Recognition of a Group 2 Late Embryogenesis Abundant Protein by a Helical Minibinder

A surface that mixes charges, hydroxyl groups and exposed backbone with nonpolar side chains poses a problem of balance: a binder must bury hydrocarbon without stranding the polar groups beside it. The surface studied here, formed from loops, strands and a short helical stretch, belonged to a group 2 late embryogenesis abundant protein from flowering plants (Mesangiospermae), or possibly one domain of it. Every structure and every effect on binding was a computational judgment, and none was measured.

Target sequence: MCFLQSLVVNNFYVGEGSDSSGVPTKMLTLNGSLRMSVYNPATIFGIHVSSTPINLVYSEIPIATGQLKKYYQPRKSHRTVSMIIEGNKVPLYGAGSSLTFAQTGIVIPLTLKFEIRSRGNVVGKLVRTKHRRQISCPLVIDSSSSKPIKFKKNTCTYD

Starting binder, 90 residues: SEEERQERRHRRLHRIAIRNTRRRLRSARRFLRRVARGGGSPRSARRRRRILRAQAREYIAVFRSPRVRERFPEESRELLRALRALRAAL

Co-folded model of the target and the binder:
Amino acid sequence: MCFLQSLVVNNFYVGEGSDSSGVPTKMLTLNGSLRMSVYNPATIFGIHVSSTPINLVYSEIPIATGQLKKYYQPRKSHRTVSMIIEGNKVPLYGAGSSLTFAQTGIVIPLTLKFEIRSRGNVVGKLVRTKHRRQISCPLVIDSSSSKPIKFKKNTCTYD
Amino acid sequence: SEEERQERRHRRLHRIAIRNTRRRLRSARRFLRRVARGGGSPRSARRRRRILRAQAREYIAVFRSPRVRERFPEESRELLRALRALRAAL
Repeated sequence: MCFLQSLVVNNFYVGEGSDSSGVPTKMLTLNGSLRMSVYNPATIFGIHVSSTPINLVYSEIPIATGQLKKYYQPRKSHRTVSMIIEGNKVPLYGAGSSLTFAQTGIVIPLTLKFEIRSRGNVVGKLVRTKHRRQISCPLVIDSSSSKPIKFKKNTCTYD
Repeated sequence: SEEERQERRHRRLHRIAIRNTRRRLRSARRFLRRVARGGGSPRSARRRRRILRAQAREYIAVFRSPRVRERFPEESRELLRALRALRAAL
């Protein structure tokens, strides 16, 4: 069982630039710390937890990516997992013109997307259970705010 | 190699730009039809036109670029024509 807790934005910048082929475009740089909680409710076995790449998406563009390091979660245990989500000078190719520039900064609507996976083992190395869950969380980053972005119970879709 | 990974990433991003441009064109045409019917406020319409002009300028720069035209010649030709027509209508 997995729930997103918060995203802390460490760095966020949008500027004019060009990609390596000389295409002029706004470029986005973002670094953030994502926290989530994982609970293994199983009474008799642990699980190996992994994920697909964790993407922050703006207008179908993956502007920042992170990775959950695969780990073992013991039976009946809770764990808070943290990782860096980052993108450096990501070209927006026109989509940057839709960004809202307020007097104090930039407001950008994003979606956090990934799939979390778990595999349970039973005595004797037999793989018994596999679970996958698609996670999609809409959020908004406001460059003028330093407050962590909290994921409320109803914010994310866990399919 | 790192160069090959970056090339694949850029190609993927250019495909996304094509889809985004088509979506924006559809939305812009819908907006212009609404304005022609007298919908919405004049102030809101002026703001939307300003945003659309900025979007069109940025997308034109993308599809005018030699590397993008080389990678997606038919799509670039199609979209440049449509974007320039949109700009003229704004």

In the starting model, the binder's first helix lay along target Ser59, Glu60, Pro91 and Tyr93. Its second helix met target Val23, Lys26, Tyr93, Gly94, Ser97 and Ser98, and its third reached target Ser21. Each round introduced substitutions into the parent, the best design up to that point, and was judged against it.

1. When Y59W was made in the binder's second helix, predicted binding went down. Tyr59 had rested against target Gly94. Tryptophan kept that contact and added hydrogen bonds to the Gly94 backbone and to target Ser97, as a glycine's accessible backbone might allow. The contacts did not account for the decline, and tyrosine was retained.

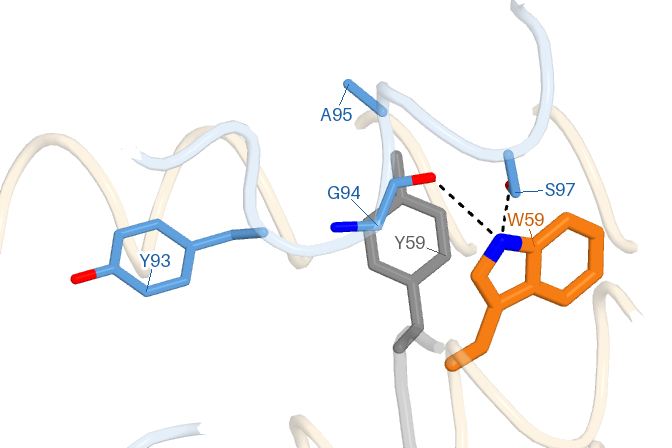
Y59W near target Tyr93, Gly94, Ala95 and Ser97, with the old side chain gray, the new one orange and the target's residues blue. These views use one predicted model apiece and draw its polar contacts as dashes; only those that persist from model to model count as bonds in the text.

2. The binder bearing A17Y was predicted to engage the target far less tightly than the parent. Ala17, in the first helix, had only grazed target Tyr93, and the tyrosine variant could not be placed reliably on the target. The alanine may have marked a close approach that left no room for a ring. It stayed.

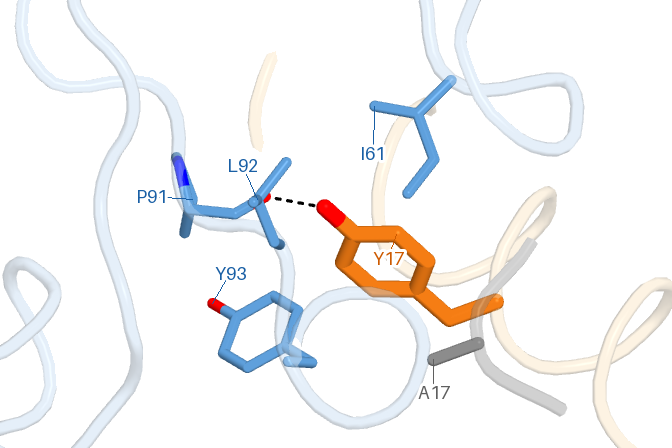
A17Y with target Ile61, Pro91, Leu92 and Tyr93.

3. The next substitution, I16F, badly hurt predicted binding and was discarded. Ile16, also in the first helix, had lain against target Glu60, whose side chain offers hydrocarbon beneath its charge. With phenylalanine, no dependable model of the complex emerged. A broad, rigid ring plausibly fitted this spot less well than a branched aliphatic group.

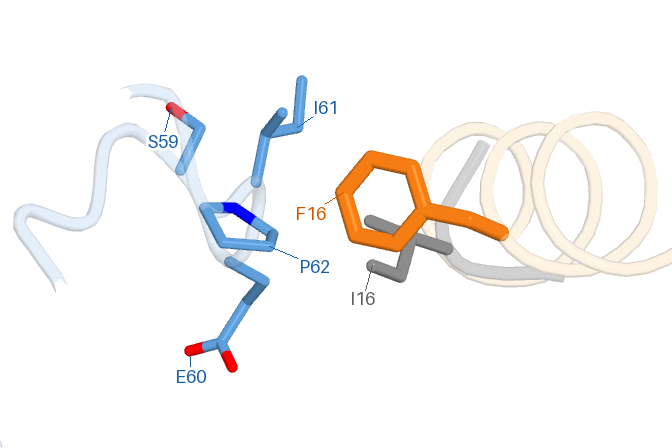
I16F with target Ser59, Glu60, Ile61 and Pro62.

4. N20Q was flagged as probably much looser in binding than the parent. Asn20, one helical turn further along, had formed a hydrogen bond to the backbone of target Ser59. Glutamine carries the same amide one methylene further out, yet its binding mode was uncertain. Because a backbone partner has little freedom to move, the shorter reach of asparagine may have been important, and Asn20 was kept.

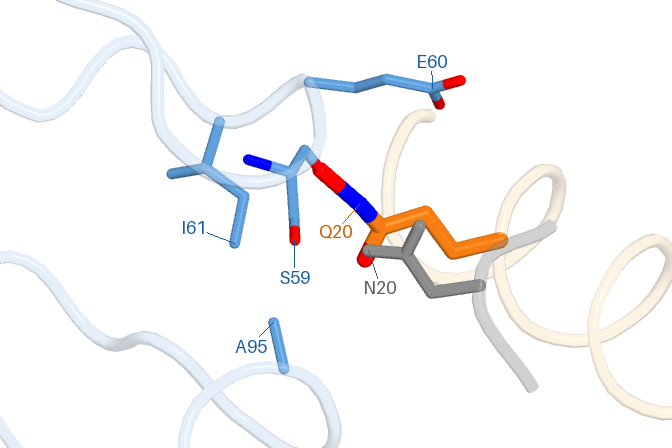
N20Q with target Ser59, Glu60, Ile61 and Ala95.

5. After Q55Y, the binder was expected to hold the target more loosely than the parent did. Gln55, in the second helix, had leaned on target Ser97 and formed a hydrogen bond to Ser98. The tyrosine variant had no trustworthy placement and was set aside. A flexible amide probably suited these small hydroxyl-bearing residues better than a stiff phenol.

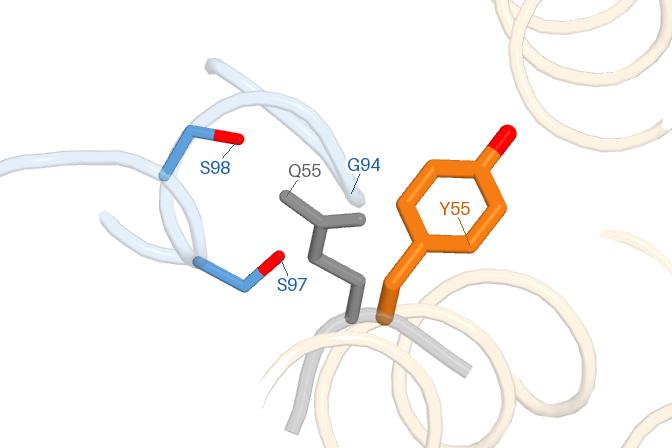
Q55Y with target Gly94, Ser97 and Ser98.

6. When H10F and V62F were made together, computed binding fell. His10, in the first helix, had made glancing contact with target Ser20 and Tyr93, while Val62, in the second, had nestled against target Val23 and Tyr93. The resulting complex was too uncertain to interpret. Either new ring might have crowded the region around Tyr93, and neither was carried forward.

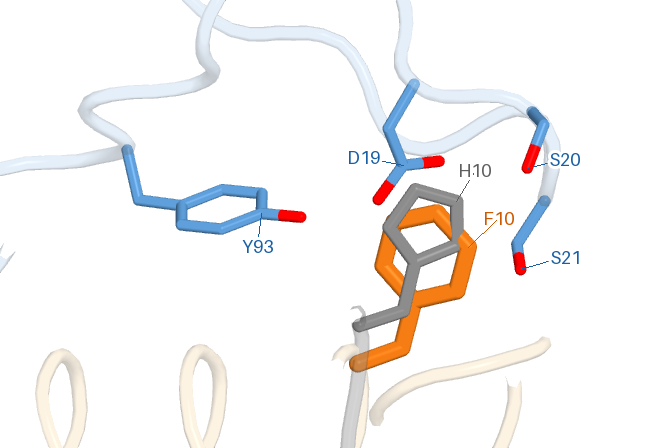
H10F with target Asp19, Ser20, Ser21 and Tyr93.

7. The binder bearing I16V was predicted to engage the target about as tightly as the parent. Valine preserved the contact with target Glu60, and binder Asn20 now also rested against target Ser59. Taken with round 3, this suggested that position 16 could spare a carbon more easily than it could accommodate a ring. With no clear gain, isoleucine remained.

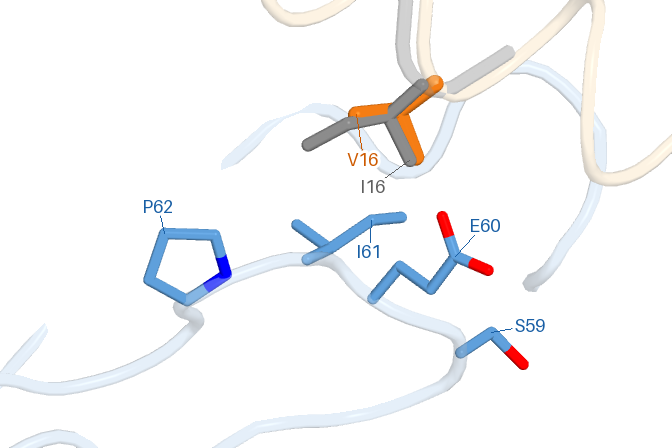
I16V with target Ser59, Glu60, Ile61 and Pro62.

8. This round paired H10M with E58N, and predicted binding suffered. Met10 settled against target Asp19. In the second helix, Glu58 had formed a salt bridge with target Lys26 and touched Ser97, whereas Asn58 offered only a hydrogen bond to Ser97. New hydrogen bonds also joined binder His14 to target Asp19 and binder Arg71 to target Ser21. The lost charge pair was a plausible cost, although this round could not separate the substitutions. Both were dropped.

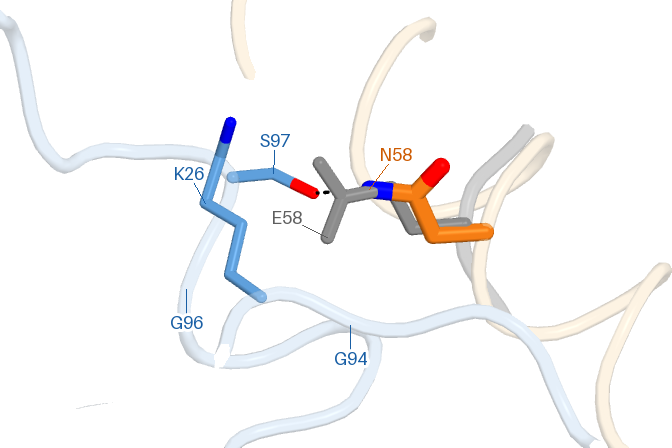
E58N with target Lys26, Gly94, Gly96 and Ser97.

9. E58N alone was flagged as probably far looser in binding than the parent, which therefore stood. No reliable arrangement of the complex was found. Asparagine is shorter than glutamate and uncharged, so the result supported a role for the salt bridge to target Lys26. The milder loss in round 8 hinted that Met10 had partly compensated.

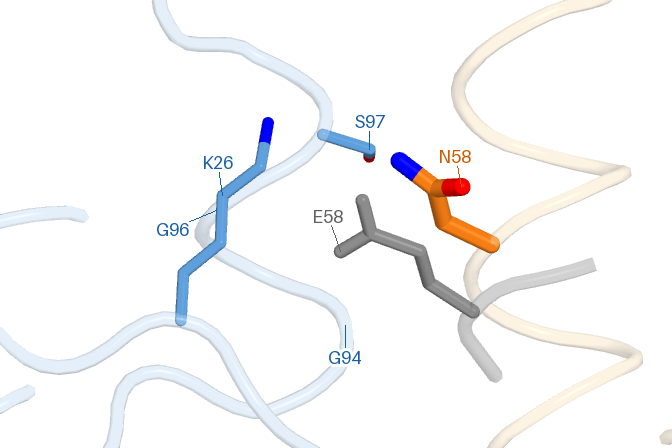
E58N with target Lys26, Gly94, Gly96 and Ser97.

10. After R9L and V62F, the binder was expected to hold the target much more loosely, and both were rejected. Arg9, in the first helix, had brushed target Val90 and Pro91, and Val62 had sat against target Val23 and Tyr93. This variant could not be positioned with any assurance. Both designs containing Phe62 had now fared poorly, which cast suspicion on its bulk, but it was never tested alone.

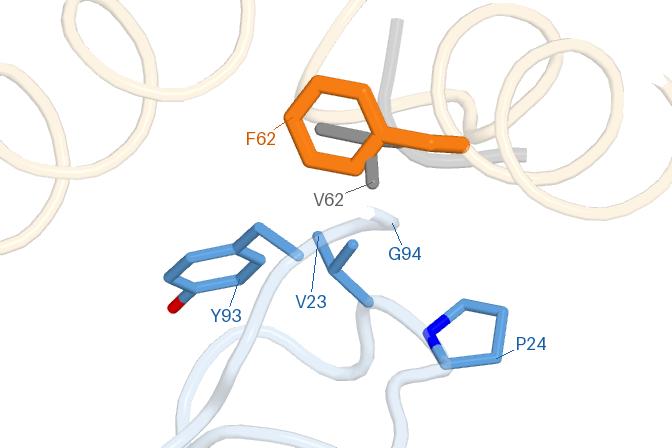
V62F with target Val23, Pro24, Tyr93 and Gly94.

11. When H10N was made, predicted binding went up. Where histidine had merely skimmed target Ser20 and Tyr93, asparagine formed a hydrogen bond to Ser20. A compact amide able to donate or accept such a bond appeared well suited to this polar loop. The Asn10 design became the parent.

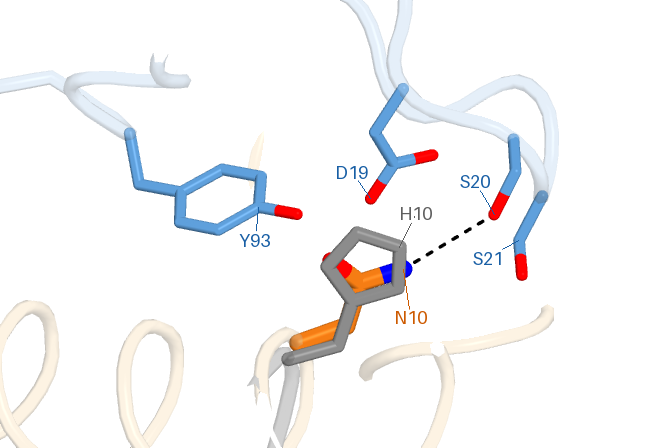
H10N with target Asp19, Ser20, Ser21 and Tyr93.

12. The binder bearing I51L was predicted to engage the target more tightly than the new parent. Ile51, in the second helix, had made no consistent contact. Leucine just reached target Ser97, while a hydrogen bond from binder Glu58 to the Ser97 backbone disappeared. These changes hardly explained the gain, though leucine's greater preference for helices may have contributed. Leu51 was carried forward.

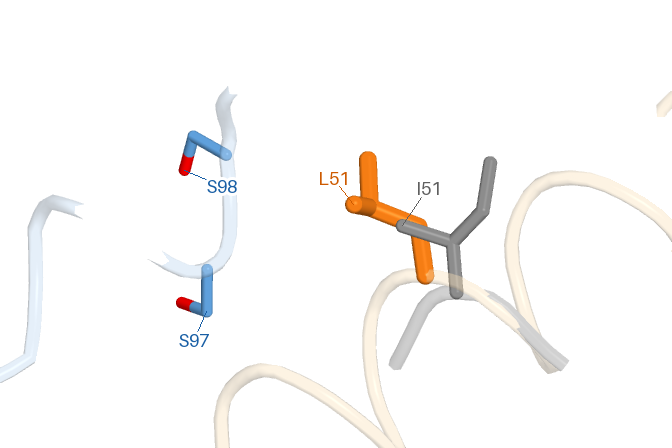
I51L with target Ser97 and Ser98.

13. The substitution R67Y, in the third helix, sharply reduced predicted binding. Arg67 had lain against target Ser21, and tyrosine touched both Ser21 and Val23, so the contacts gave no evident reason for the loss. Arginine's flexibility or its positive charge may have mattered near a target segment containing Glu16 and Asp19. The parent kept its arginine.

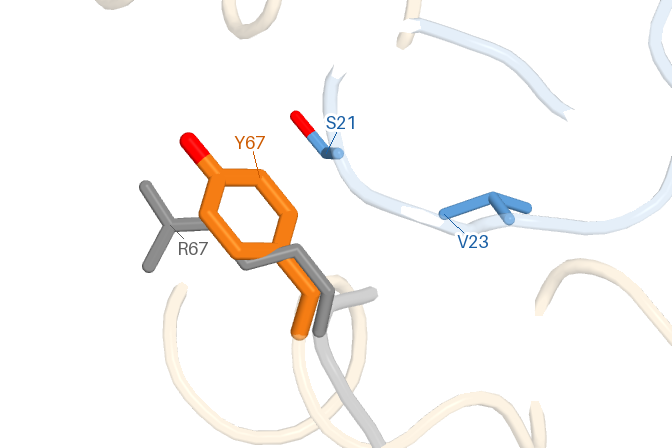
R67Y with target Ser21 and Val23.

14. H14L and P42S together were flagged as probably tighter in binding than the parent. Leu14, in the first helix, stayed against target Tyr93 but gave up the hydrogen bond that histidine had made to it. Loop position 42 had no lasting target contact as either proline or serine. Meanwhile, binder Arg9 gained hydrogen bonds to the backbone of target Asn88 and Lys89 and closed against Val90. Nonpolar cover for Tyr93, or an altered loop, could have seated the helix better, but neither substitution was isolated. Both were adopted.

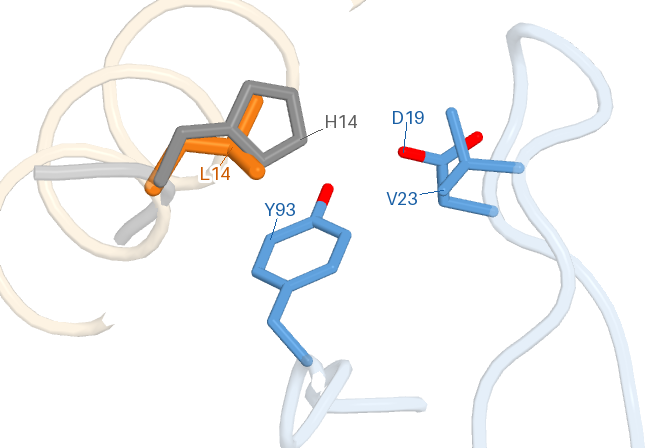
H14L with target Asp19, Val23 and Tyr93.

15. After L13D, the binder was expected to hold the target far more loosely than the parent did. Leu13, in the first helix, had fitted against target Pro62, Pro91 and Tyr93. The variant bound in a different arrangement in the model, with Asp13 against target Gly124. Burying a carboxylate among those rings would probably have cost too much in lost hydration, and leucine was retained.

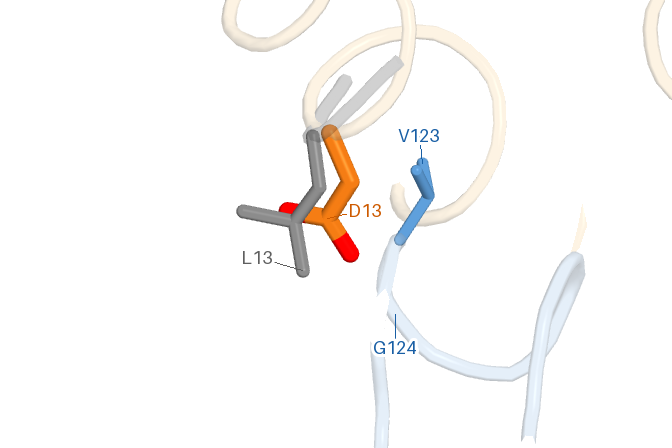
L13D with target Val123 and Gly124, the old binder superimposed on the new arrangement.

The best design overall came from round 14 and carried H10N, H14L, P42S and I51L. Its predicted binding was far better than that of the starting binder, and its interface was modelled with confidence.

Final binder: SEEERQERRNRRLLRIAIRNTRRRLRSARRFLRRVARGGGSSRSARRRRRLLRAQAREYIAVFRSPRVRERFPEESRELLRALRALRAAL

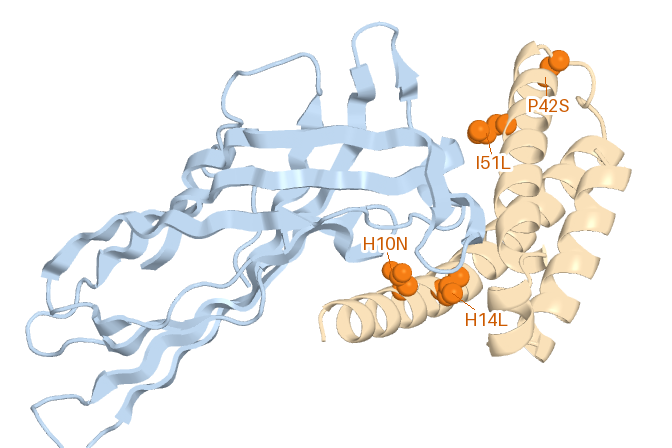
The whole final complex, with the target pale blue, the binder pale orange and the side chains that differ from the start shown as orange spheres.

The predictions favored aliphatic side chains around target Tyr93: binder Leu13, which also met Pro62 and Pro91, together with Leu14 and Val62. Nearby they favored a small residue at binder position 17, isoleucine or valine at 16, and tyrosine over tryptophan at 59. Leucine at 51, arginine at 67 and asparagine at 10 were also preferred, although in the final model Asn10 rested against target Pro91 and no longer bonded to Ser20.

Around this core, the predictions favored polar groups of matching length and charge. Binder Asn20 served the backbone of target Ser59, Gln55 served Ser98, and Arg9 reached the backbone of Asn88 and Lys89. Binder Glu58 paired with target Lys26 despite the like charge of target Glu16 close by, while binder Arg19 and Arg23, never varied, formed salt bridges with target Glu60. The changes to avoid, by these calculations, were a carboxylate at position 13, a longer amide at 20, a short neutral residue at 58, and new or larger aromatic rings at 16, 17, 55, 59, 67 and possibly 62.